Client: The target is a DUF503 domain-containing protein from Oceanithermus, or possibly one domain of it: MKTYVGVFTARLETPWVTSLKEKRAVIRPVMERIKARFPVSAARVAGLDEHGWEQVGFSVVGGDAEWVDGVLDAVERFLYAAGEYRVVVLAREVLVFDGTMTPGAER

My starting antibody Fv is: VH: EVKLLESGPGLVQPSQTLSLTCTVSGFSLNHRGVSWVRQPPGKGLEWIAAIYPLDDTEYNSALKSRLSINRDTSKSQVFLKMNSLQTEDTAIYFCTRYKTTSPFNYWGPGTMVTVSS VL: DIQMTQSPPSLSASLGDKVTITCQASQDINNKLAWYQQKPGKAPRQLIRYSSTLSLGTPSRFSGSGSGRDFSFSISNVASEDIASYYCLQDMRQFTFGAGTKLEIK

Predicted starting complex, target first:
């Protein structure tokens, strides 16, 4: 029995945007639609004070590695289709848990 | 082994609705998307529509008002409907698998659809 | 919508030649560009993905390059089995094929 965690991060580029308000109006609705439609955790992780780009991240847990990858693949496709920005994929991985516990780091 | 196979009516009349089926094997529709692409005789390739896991869809903007794409994952089938057919819709219709890292990397052999009186 | 302008529409080559086909996108598509080969009466076959990455089974005499808006596809040492039509595809926003290039061997 295995548990899989998928992680996907991307930079959304809006070089034609000149304000943080304008950037957020482009990106925030897309992030809300993803959270509503896909079984993923979603976060804005970097570039929050930049008007020309923002880094976003997604994760999903499942018992089937192909399903986990398929959900992230669908989210990635949705990003390309959903809004007026350029998508640059930074990382996409599926990690496995095999029932082995790793003690947390001190501090 | 990944396979896709199209089926359709062959000959249809103008103004009728086209119904096509793509049957897939070797992968699950819950894992990967499927797209329809057509090719008029002697002409180039034109993307029509795609459907993805969790039933997300995309349509070619020029055709969107006439299109509907659906699927039945338990039967491994994807369905395309196109309303208001005209002779310009005569083409070979292909279905193909979509993955973001390798778009349209597996194709069916295609099915010919002729729109004629 | 993103338009793809592919050139030339046809070309004729001798065996062993190097040929080059280009695609230009109407807007920046980063590296979301693939190349397909279609032999007469057959479905397309993907040769290149991500602008320059050879797909599994693609002979090394095929190559691709470019990013942003301008992309090239080359066949070095053209062989008779290369008689086909070639298409680029962008998948940044929806999907748009180039108009195609028909390659003939003299």
């Amino acid at each position: 029995m295995k548990t899989y965690v998928g992680v996907f991060t991307a930079r959304l580029e809006t070089p034609w945007v000149t304000s943080l308000k304008e950037k957020r109006a482009v990106i925030r609705p897309v992030m809300e639609r993803i959270k509503a439609r896909f079984p993923v955790s979603a976060a804005r992780v970097a570039g929050l004070d930049e008007h020309g780009w923002e880094q976003v991240g997604f994760s999903v847990v499942g018992g089937d590695a192909e399903w986990v990858d398929g959900v992230l693949d669908a989210v990635e496709r949705f990003l390309y289709a959903a809004g007026e920005y350029r998508v640059v994929v930074l990382a996409r991985e599926v990690l496995v848990f095999d029932g082995t516990m790793t003690p947390g780091a001190e501090r | 082994e990944v396979k896709l196979l199209e089926s359709g009516p062959g000959l249809v009349q103008p103004s009728q609705t086209l119904s096509l089926t793509c049957t897939v094997s070797g992968f699950s529709l819950n894992h990967r998307g499927v797209s329809w692409v057509r090719q008029p005789p002697g002409k180039g390739l034109e993307w029509i529509a795609a459907i993805y896991p969790l039933d997300d869809t995309e349509y070619n903007s020029a055709l969107k008002s006439r299109l509907s794409i659906n699927r039945d994952t338990s039967k491994s089938q994807v369905f395309l409907k196109m309303n208001s057919l005209q002779t310009e819709d005569t083409a070979i219709y292909f279905c193909t698998r979509y993955k973001t890292t390798s778009p349209f990397n597996y194709w069916g052999p295609g099915t010919m659809v002729t729109v004629s009186s | 919508d993103i338009q793809m302008t592919q050139s030339p529409p046809s070309l004729s080559a001798s065996l062993g030649d190097k040929v080059t086909i280009t695609c230009q996108a109407s807007q920046d598509i980063n590296n979301k560009l693939a190349w397909y080969q279609q032999k007469p009466g057959k479905a397309p076959r993907q040769l290149i993905r991500y602008s320059s990455t050879l797909s599994l089974g693609t002979p090394s005499r095929f190559s691709g390059s470019g990013s942003g808006r301008d992309f090239s596809f080359s066949i070095s040492n053209v062989a008779s089995e290369d008689i086909a039509s070639y298409y680029c595809l962008q998948d940044m926003r929806q999907f748009t094929f180039g108009a195609g290039t028909k390659l003939e061997i003299k």

Where is the site?

Consultant: It is largely helical, with acidic Glu66, Asp69, Asp73 and Glu76, basic Arg37, Arg77 and Arg92, and nonpolar surface from Phe38, Trp67, Val71, Phe78 and Tyr80. Target residues are unprefixed, H: and L: mark the heavy and light chains, and numbering is sequential along each chain. Every structure and outcome here is computed; no binder has been made or measured.

Client: What does H:p.Arg32Tyr + H:p.Thr100Lys do?

Consultant: Predicted binding is much weaker. In CDR-H1, tyrosine cannot replace the salt bridges from H:Arg32 to Glu66 and Asp69. In CDR-H3, lysine loses threonine's side-chain hydrogen bonds to Asp73, Glu76 and Arg92. The pose shifts, and although H:Lys99 takes over the salt bridges, H:Tyr52 and H:Glu58 lose their bonds to Arg77.

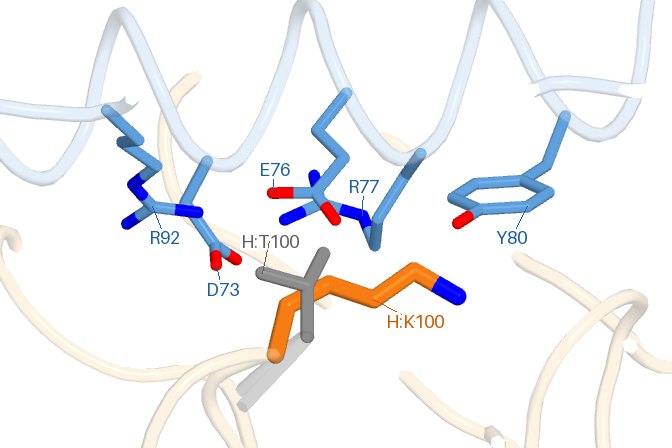
H:p.Thr100Lys beside Asp73, Glu76 and Arg92, with the old side chain gray, the new one orange and target residues blue. Each close-up shows one of several predicted models, with close polar atoms joined by dashes; the text goes by what most predictions agree on, which may be fewer bonds.

Client: And H:p.Glu58Leu + L:p.Asn30Ser?

Consultant: This candidate also has much weaker predicted binding. Uncharged leucine forfeits the salt bridge from CDR-H2 to Arg77. L:Ser30 gains a hydrogen bond to the Val87 backbone, but the antibody shifts, apparently giving up more than it gains.

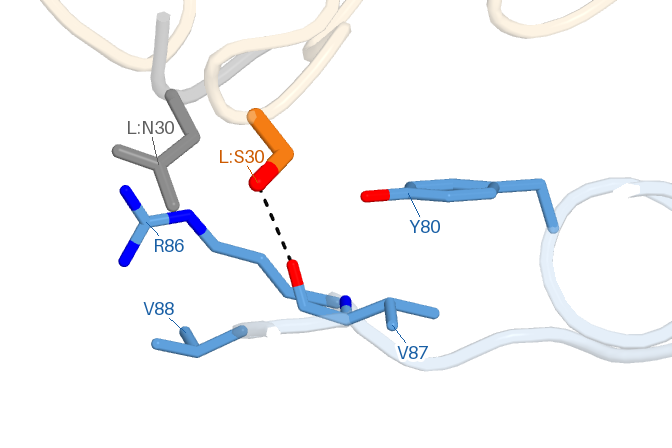
L:p.Asn30Ser near Arg86, Val87 and Val88.

Client: How about L:p.Asn30Asp + L:p.Asp91Tyr?

Consultant: Binding is predicted to be stronger, so this becomes the parent sequence, the basis for comparison. The contacts don't explain why. L:Asn30 only grazes Val87 and Val88, aspartate makes no lasting contact, and L:Tyr91 keeps the existing backbone hydrogen bond to Arg77.

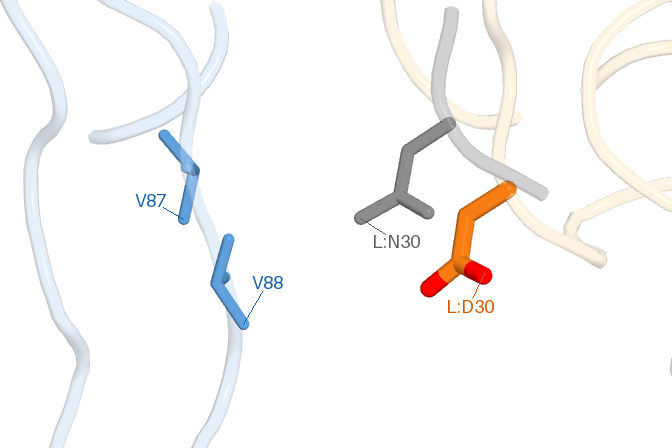
L:p.Asn30Asp with Val87 and Val88.

Client: What about H:p.Pro53Leu + H:p.Tyr98Phe?

Consultant: Predicted binding is weaker. Leucine extends proline's contact with Gly70 to Val71, but may loosen CDR-H2. Phenylalanine still lies against Arg77, without the hydroxyl to hydrogen-bond to it. H:Arg32 also loses a salt bridge to Asp73.

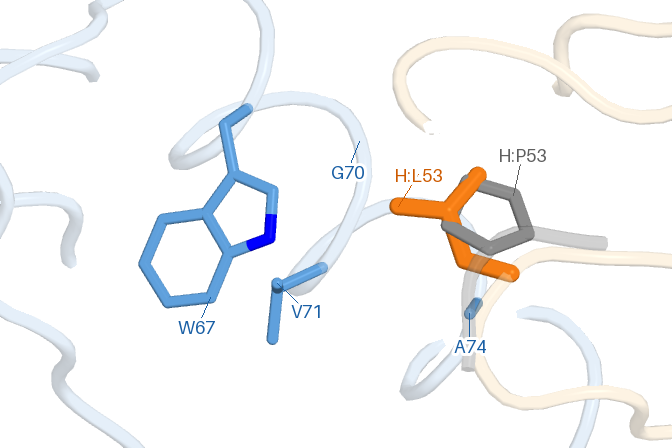
H:p.Pro53Leu beside Gly70 and Val71.

Client: And H:p.Thr100Gly + L:p.Lys32Arg + L:p.Phe95Ser?

Consultant: Together they give weaker predicted binding. Glycine keeps only the backbone hydrogen bond to Asp73, and serine removes the CDR-L3 ring resting against Arg77. L:Arg32 preserves lysine's salt bridge to Glu76, so the two smaller residues are likelier causes.

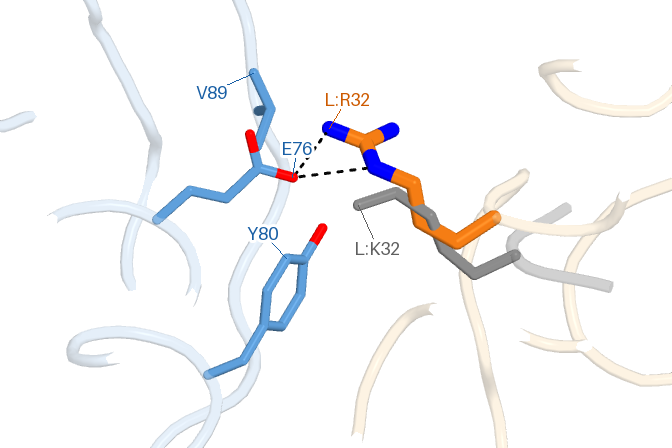
L:p.Lys32Arg with Glu76, Tyr80 and Val89.

Client: What happens with H:p.His31Asn + L:p.Arg93Pro?

Consultant: Predicted binding becomes much weaker. Asparagine stays against Glu66 and Trp67 but lacks histidine's hydrogen bond to Asp64. Proline meets Tyr80 and Ala81, which arginine only brushes, yet its rigid ring may distort CDR-L3. The hydrogen bond from H:Tyr52 to Arg77 also disappears.

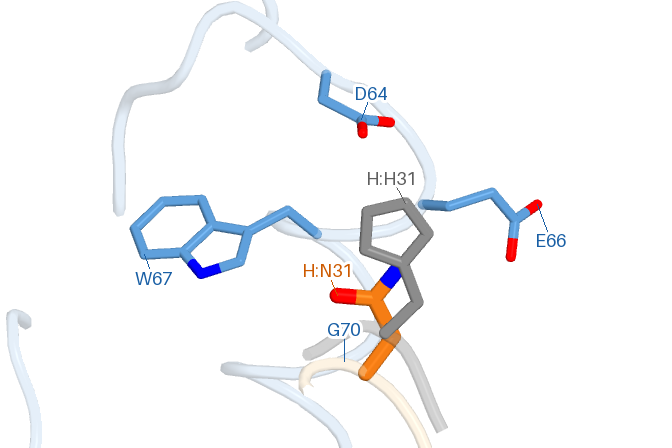
H:p.His31Asn beside Asp64, Glu66 and Trp67.

Client: And H:p.Tyr52Val + L:p.Met92Val?

Consultant: The prediction is much weaker binding. H:Tyr52 lies against Arg77 and hydrogen-bonds to it; short valine does neither and just skims Ala74. L:Val92 retains methionine's contact with Tyr80, which points toward the missing ring.

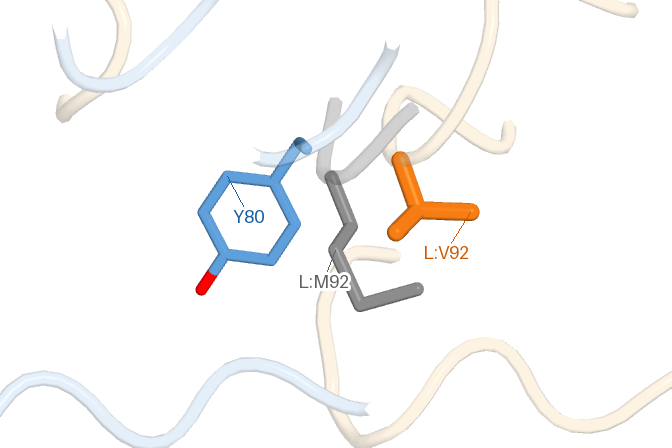
L:p.Met92Val next to Tyr80.

Client: What of H:p.His31Asn + H:p.Thr100Ser?

Consultant: Predicted binding is stronger, and both mutations enter the parent sequence. Serine keeps threonine's hydrogen bonds to Asp73 and restores one to Arg92, perhaps because its hydroxyl turns more freely. H:Asn31 again lacks the Asp64 bond, and H:Tyr98 loses its hydrogen bond to Arg77, so neither bond seems essential.

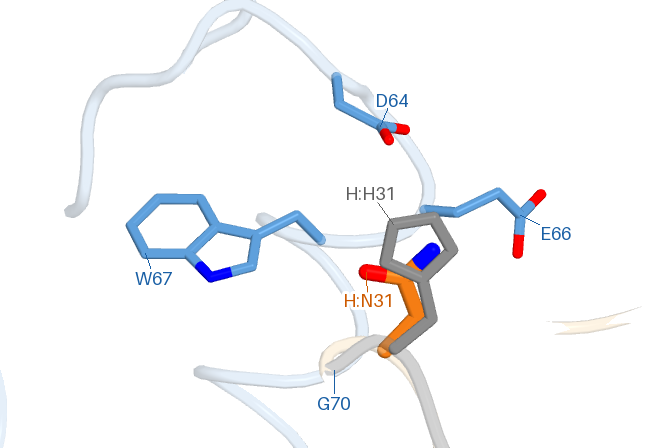
H:p.His31Asn with Asp64, Glu66 and Trp67.

Client: How does L:p.Lys32Arg + L:p.Arg93Pro fare?

Consultant: Much weaker binding is predicted. The salt bridge from L:Lys32 to Glu76 fades to a glancing contact, and proline touches Tyr80 without arginine's hydrogen bond to its backbone. Both candidates with L:Pro93 fare badly, casting suspicion on the proline.

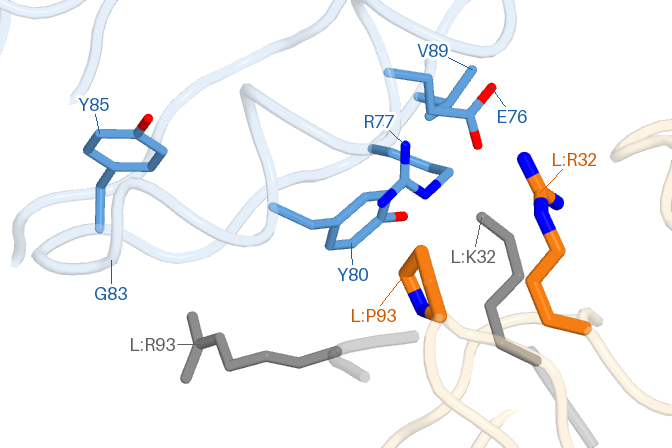
L:p.Lys32Arg + L:p.Arg93Pro near Glu76, Tyr80 and Val89.

Client: And H:p.Tyr98Gly + L:p.Arg93Lys?

Consultant: Here predicted binding is much weaker. Glycine removes the ring lying against Asp73 and Arg77, probably leaving a gap and a floppier CDR-H3. Lysine keeps arginine's charge but not its hydrogen bond to the Tyr80 backbone.

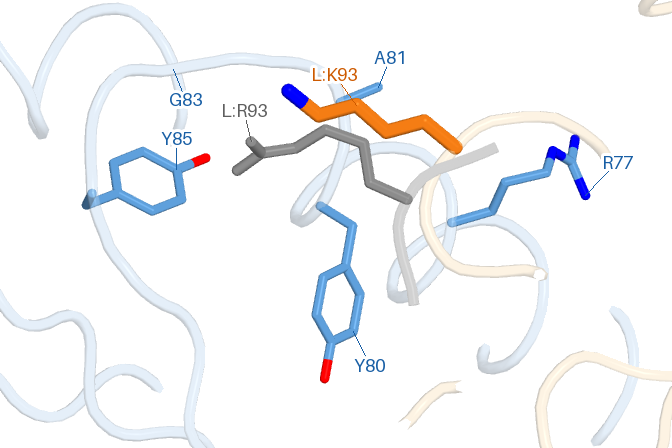
L:p.Arg93Lys with Arg77, Tyr80 and Gly83.

Client: What about H:p.Arg32Leu + H:p.Ser100Ile?

Consultant: Predicted binding is much weaker, and the complex is too uncertain to read new contacts from. These hydrocarbon side chains cannot supply arginine's salt bridges to Glu66, Asp69 and Asp73, or serine's hydroxyl bonds to Asp73 and Arg92.

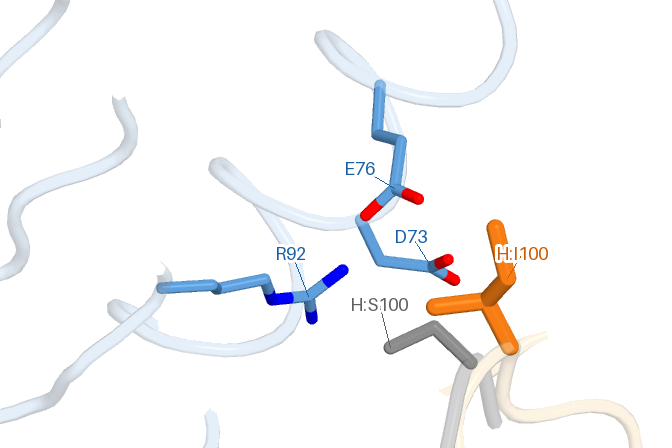
H:p.Ser100Ile with Asp73, Glu76 and Arg92.

Client: And H:p.Lys99Asp + H:p.Ser100Pro?

Consultant: Again, predicted binding is much weaker, with no reliable placement of the antibody. H:Lys99 sits just within reach of Asp69 and Asp73, which would probably repel aspartate. Proline has neither a hydroxyl nor a backbone NH to offer Asp73.

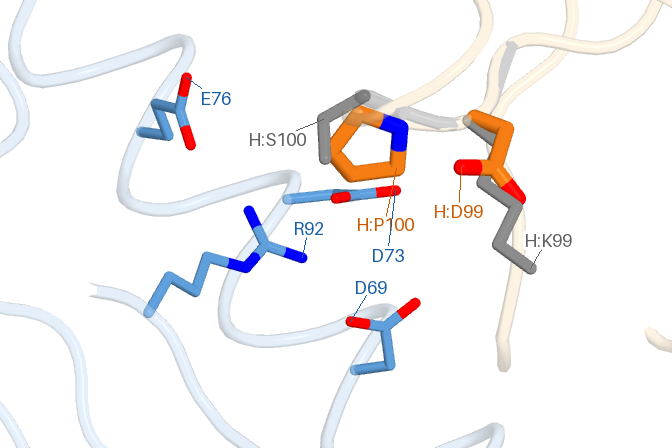
H:p.Lys99Asp + H:p.Ser100Pro overlaid on the parent sequence's pose, with Asp69, Asp73 and Arg92.

Client: What does H:p.Asp56Ile + L:p.Arg93Thr do?

Consultant: Predicted binding is essentially unchanged, and the parent sequence stays. Isoleucine trades the salt bridge to Arg37 for nonpolar contact spanning Arg37, Phe38, Ala74 and Phe78. Threonine loses the bond to the Tyr80 backbone. A gain may offset a loss, or both may matter little.

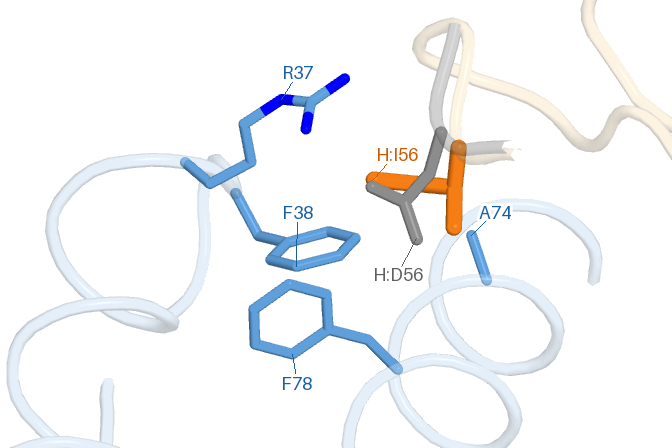
H:p.Asp56Ile among Arg37, Phe38, Ala74 and Phe78.

Client: And H:p.Tyr52Glu + H:p.Glu58Ser?

Consultant: This pair makes predicted binding much weaker. H:Glu52 forms a salt bridge to Arg77, but serine gives up the one from H:Glu58. The ring against Ala74 and Arg77 is gone, as is the backbone bond from L:Tyr91. Relocating the charge apparently cannot replace that arrangement.

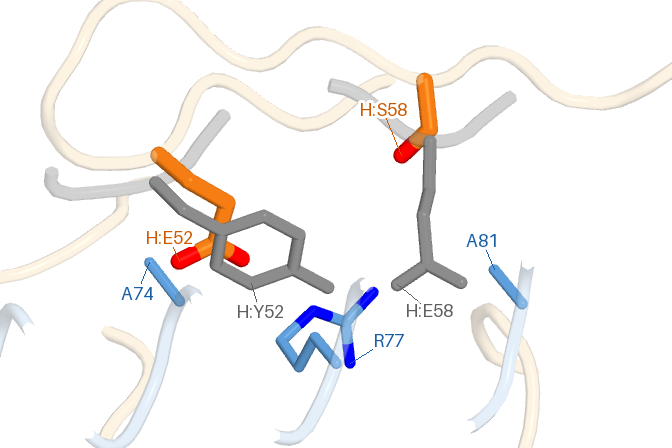
H:p.Tyr52Glu + H:p.Glu58Ser around Ala74 and Arg77.

Client: How about H:p.Tyr52Asp + H:p.Asp56Ile + L:p.Arg93Gln?

Consultant: Binding is predicted to be much weaker, with no trustworthy pose. The parent sequence uses these positions to hold Arg77, Arg37 and Tyr80, respectively. Since H:Ile56 and the loss of L:Arg93 are tolerated together elsewhere, removing the H:Tyr52 ring is the main suspect.

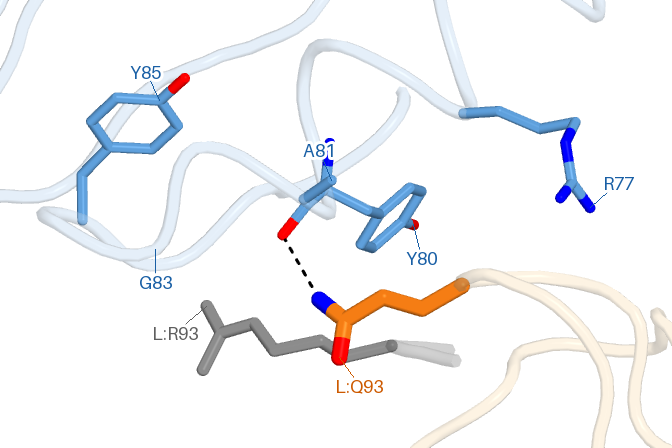
L:p.Arg93Gln with Arg77, Tyr80 and Gly83.

Client: And H:p.Tyr52Phe + H:p.Asp56Leu + L:p.Lys32Arg?

Consultant: Stronger predicted binding makes this the parent sequence. Phenylalanine loses tyrosine's hydrogen bond but keeps a ring against Arg77. Leucine exchanges aspartate's salt bridge for a seat among Arg37, Ala74, Arg77 and Phe78, while the backbones of H:Leu54 and H:Asp55 gain hydrogen bonds to Arg37. L:Arg32 maintains the Glu76 salt bridge. Better nonpolar burial is plausible, though no mutation can take the credit alone.

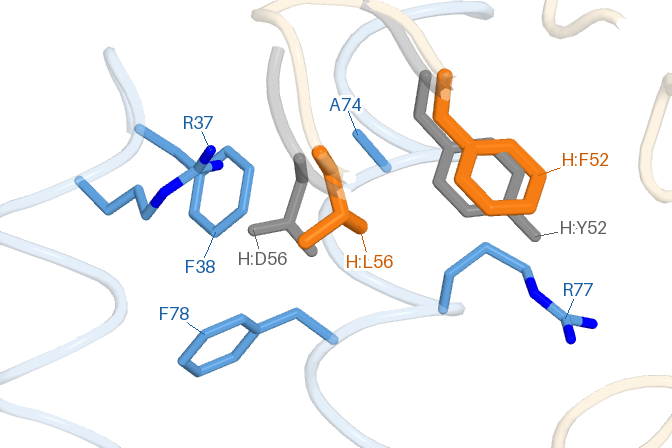
H:p.Tyr52Phe + H:p.Asp56Leu with Arg37, Ala74, Arg77 and Phe78.

Client: What about H:p.Leu54Gln + H:p.Asp55Phe?

Consultant: Predicted binding stays about the same, so neither is kept. Glutamine covers Phe38, Pro39 and Val71 as leucine does. Both positions still bond to Arg37 through the backbone, which may explain the tolerance.

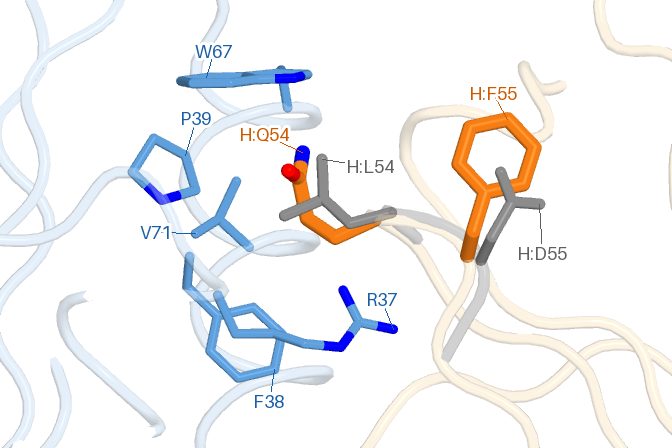
H:p.Leu54Gln + H:p.Asp55Phe near Arg37, Phe38, Pro39 and Val71.

Client: Which design is best overall?

Consultant: It carries H:p.His31Asn + H:p.Tyr52Phe + H:p.Asp56Leu + H:p.Thr100Ser + L:p.Asn30Asp + L:p.Lys32Arg + L:p.Asp91Tyr. Its modelled interface is confident, and predicted binding is much stronger than at the start.

Its sequence is: VH: EVKLLESGPGLVQPSQTLSLTCTVSGFSLNNRGVSWVRQPPGKGLEWIAAIFPLDLTEYNSALKSRLSINRDTSKSQVFLKMNSLQTEDTAIYFCTRYKSTSPFNYWGPGTMVTVSS VL: DIQMTQSPPSLSASLGDKVTITCQASQDIDNRLAWYQQKPGKAPRQLIRYSSTLSLGTPSRFSGSGSGRDFSFSISNVASEDIASYYCLQYMRQFTFGAGTKLEIK

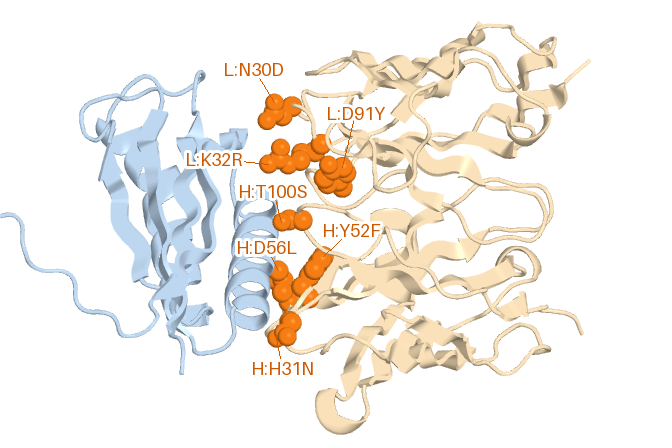
The whole final complex, with the target pale blue, the binder pale orange and side chains differing from the start as orange spheres.

Client: So what does this target want from a binder?

Consultant: Mutations always come in groups here, so preferences at single positions are inferences. The predictions favor surrounding Arg77 with aromatic rings at H:52, H:98 and L:95, a carboxylate at H:58 and backbone bonds from CDR-L3. At H:52, the ring seems to matter more than the hydroxyl.

For the acidic residues, they favor arginine at H:32 facing Glu66, Asp69 and Asp73, a positive charge at L:32 facing Glu76, and a small hydroxyl side chain at H:100 between Asp73 and Arg92. Leucine at H:56 suits the patch by Ala74 and Phe78, while H:54 and H:55 allow some variety.

They argue against stripping the rings around Arg77, removing the charge at H:32 or H:58, placing an acid at H:99 or a bulky residue at H:100, and putting proline at H:100 or L:93.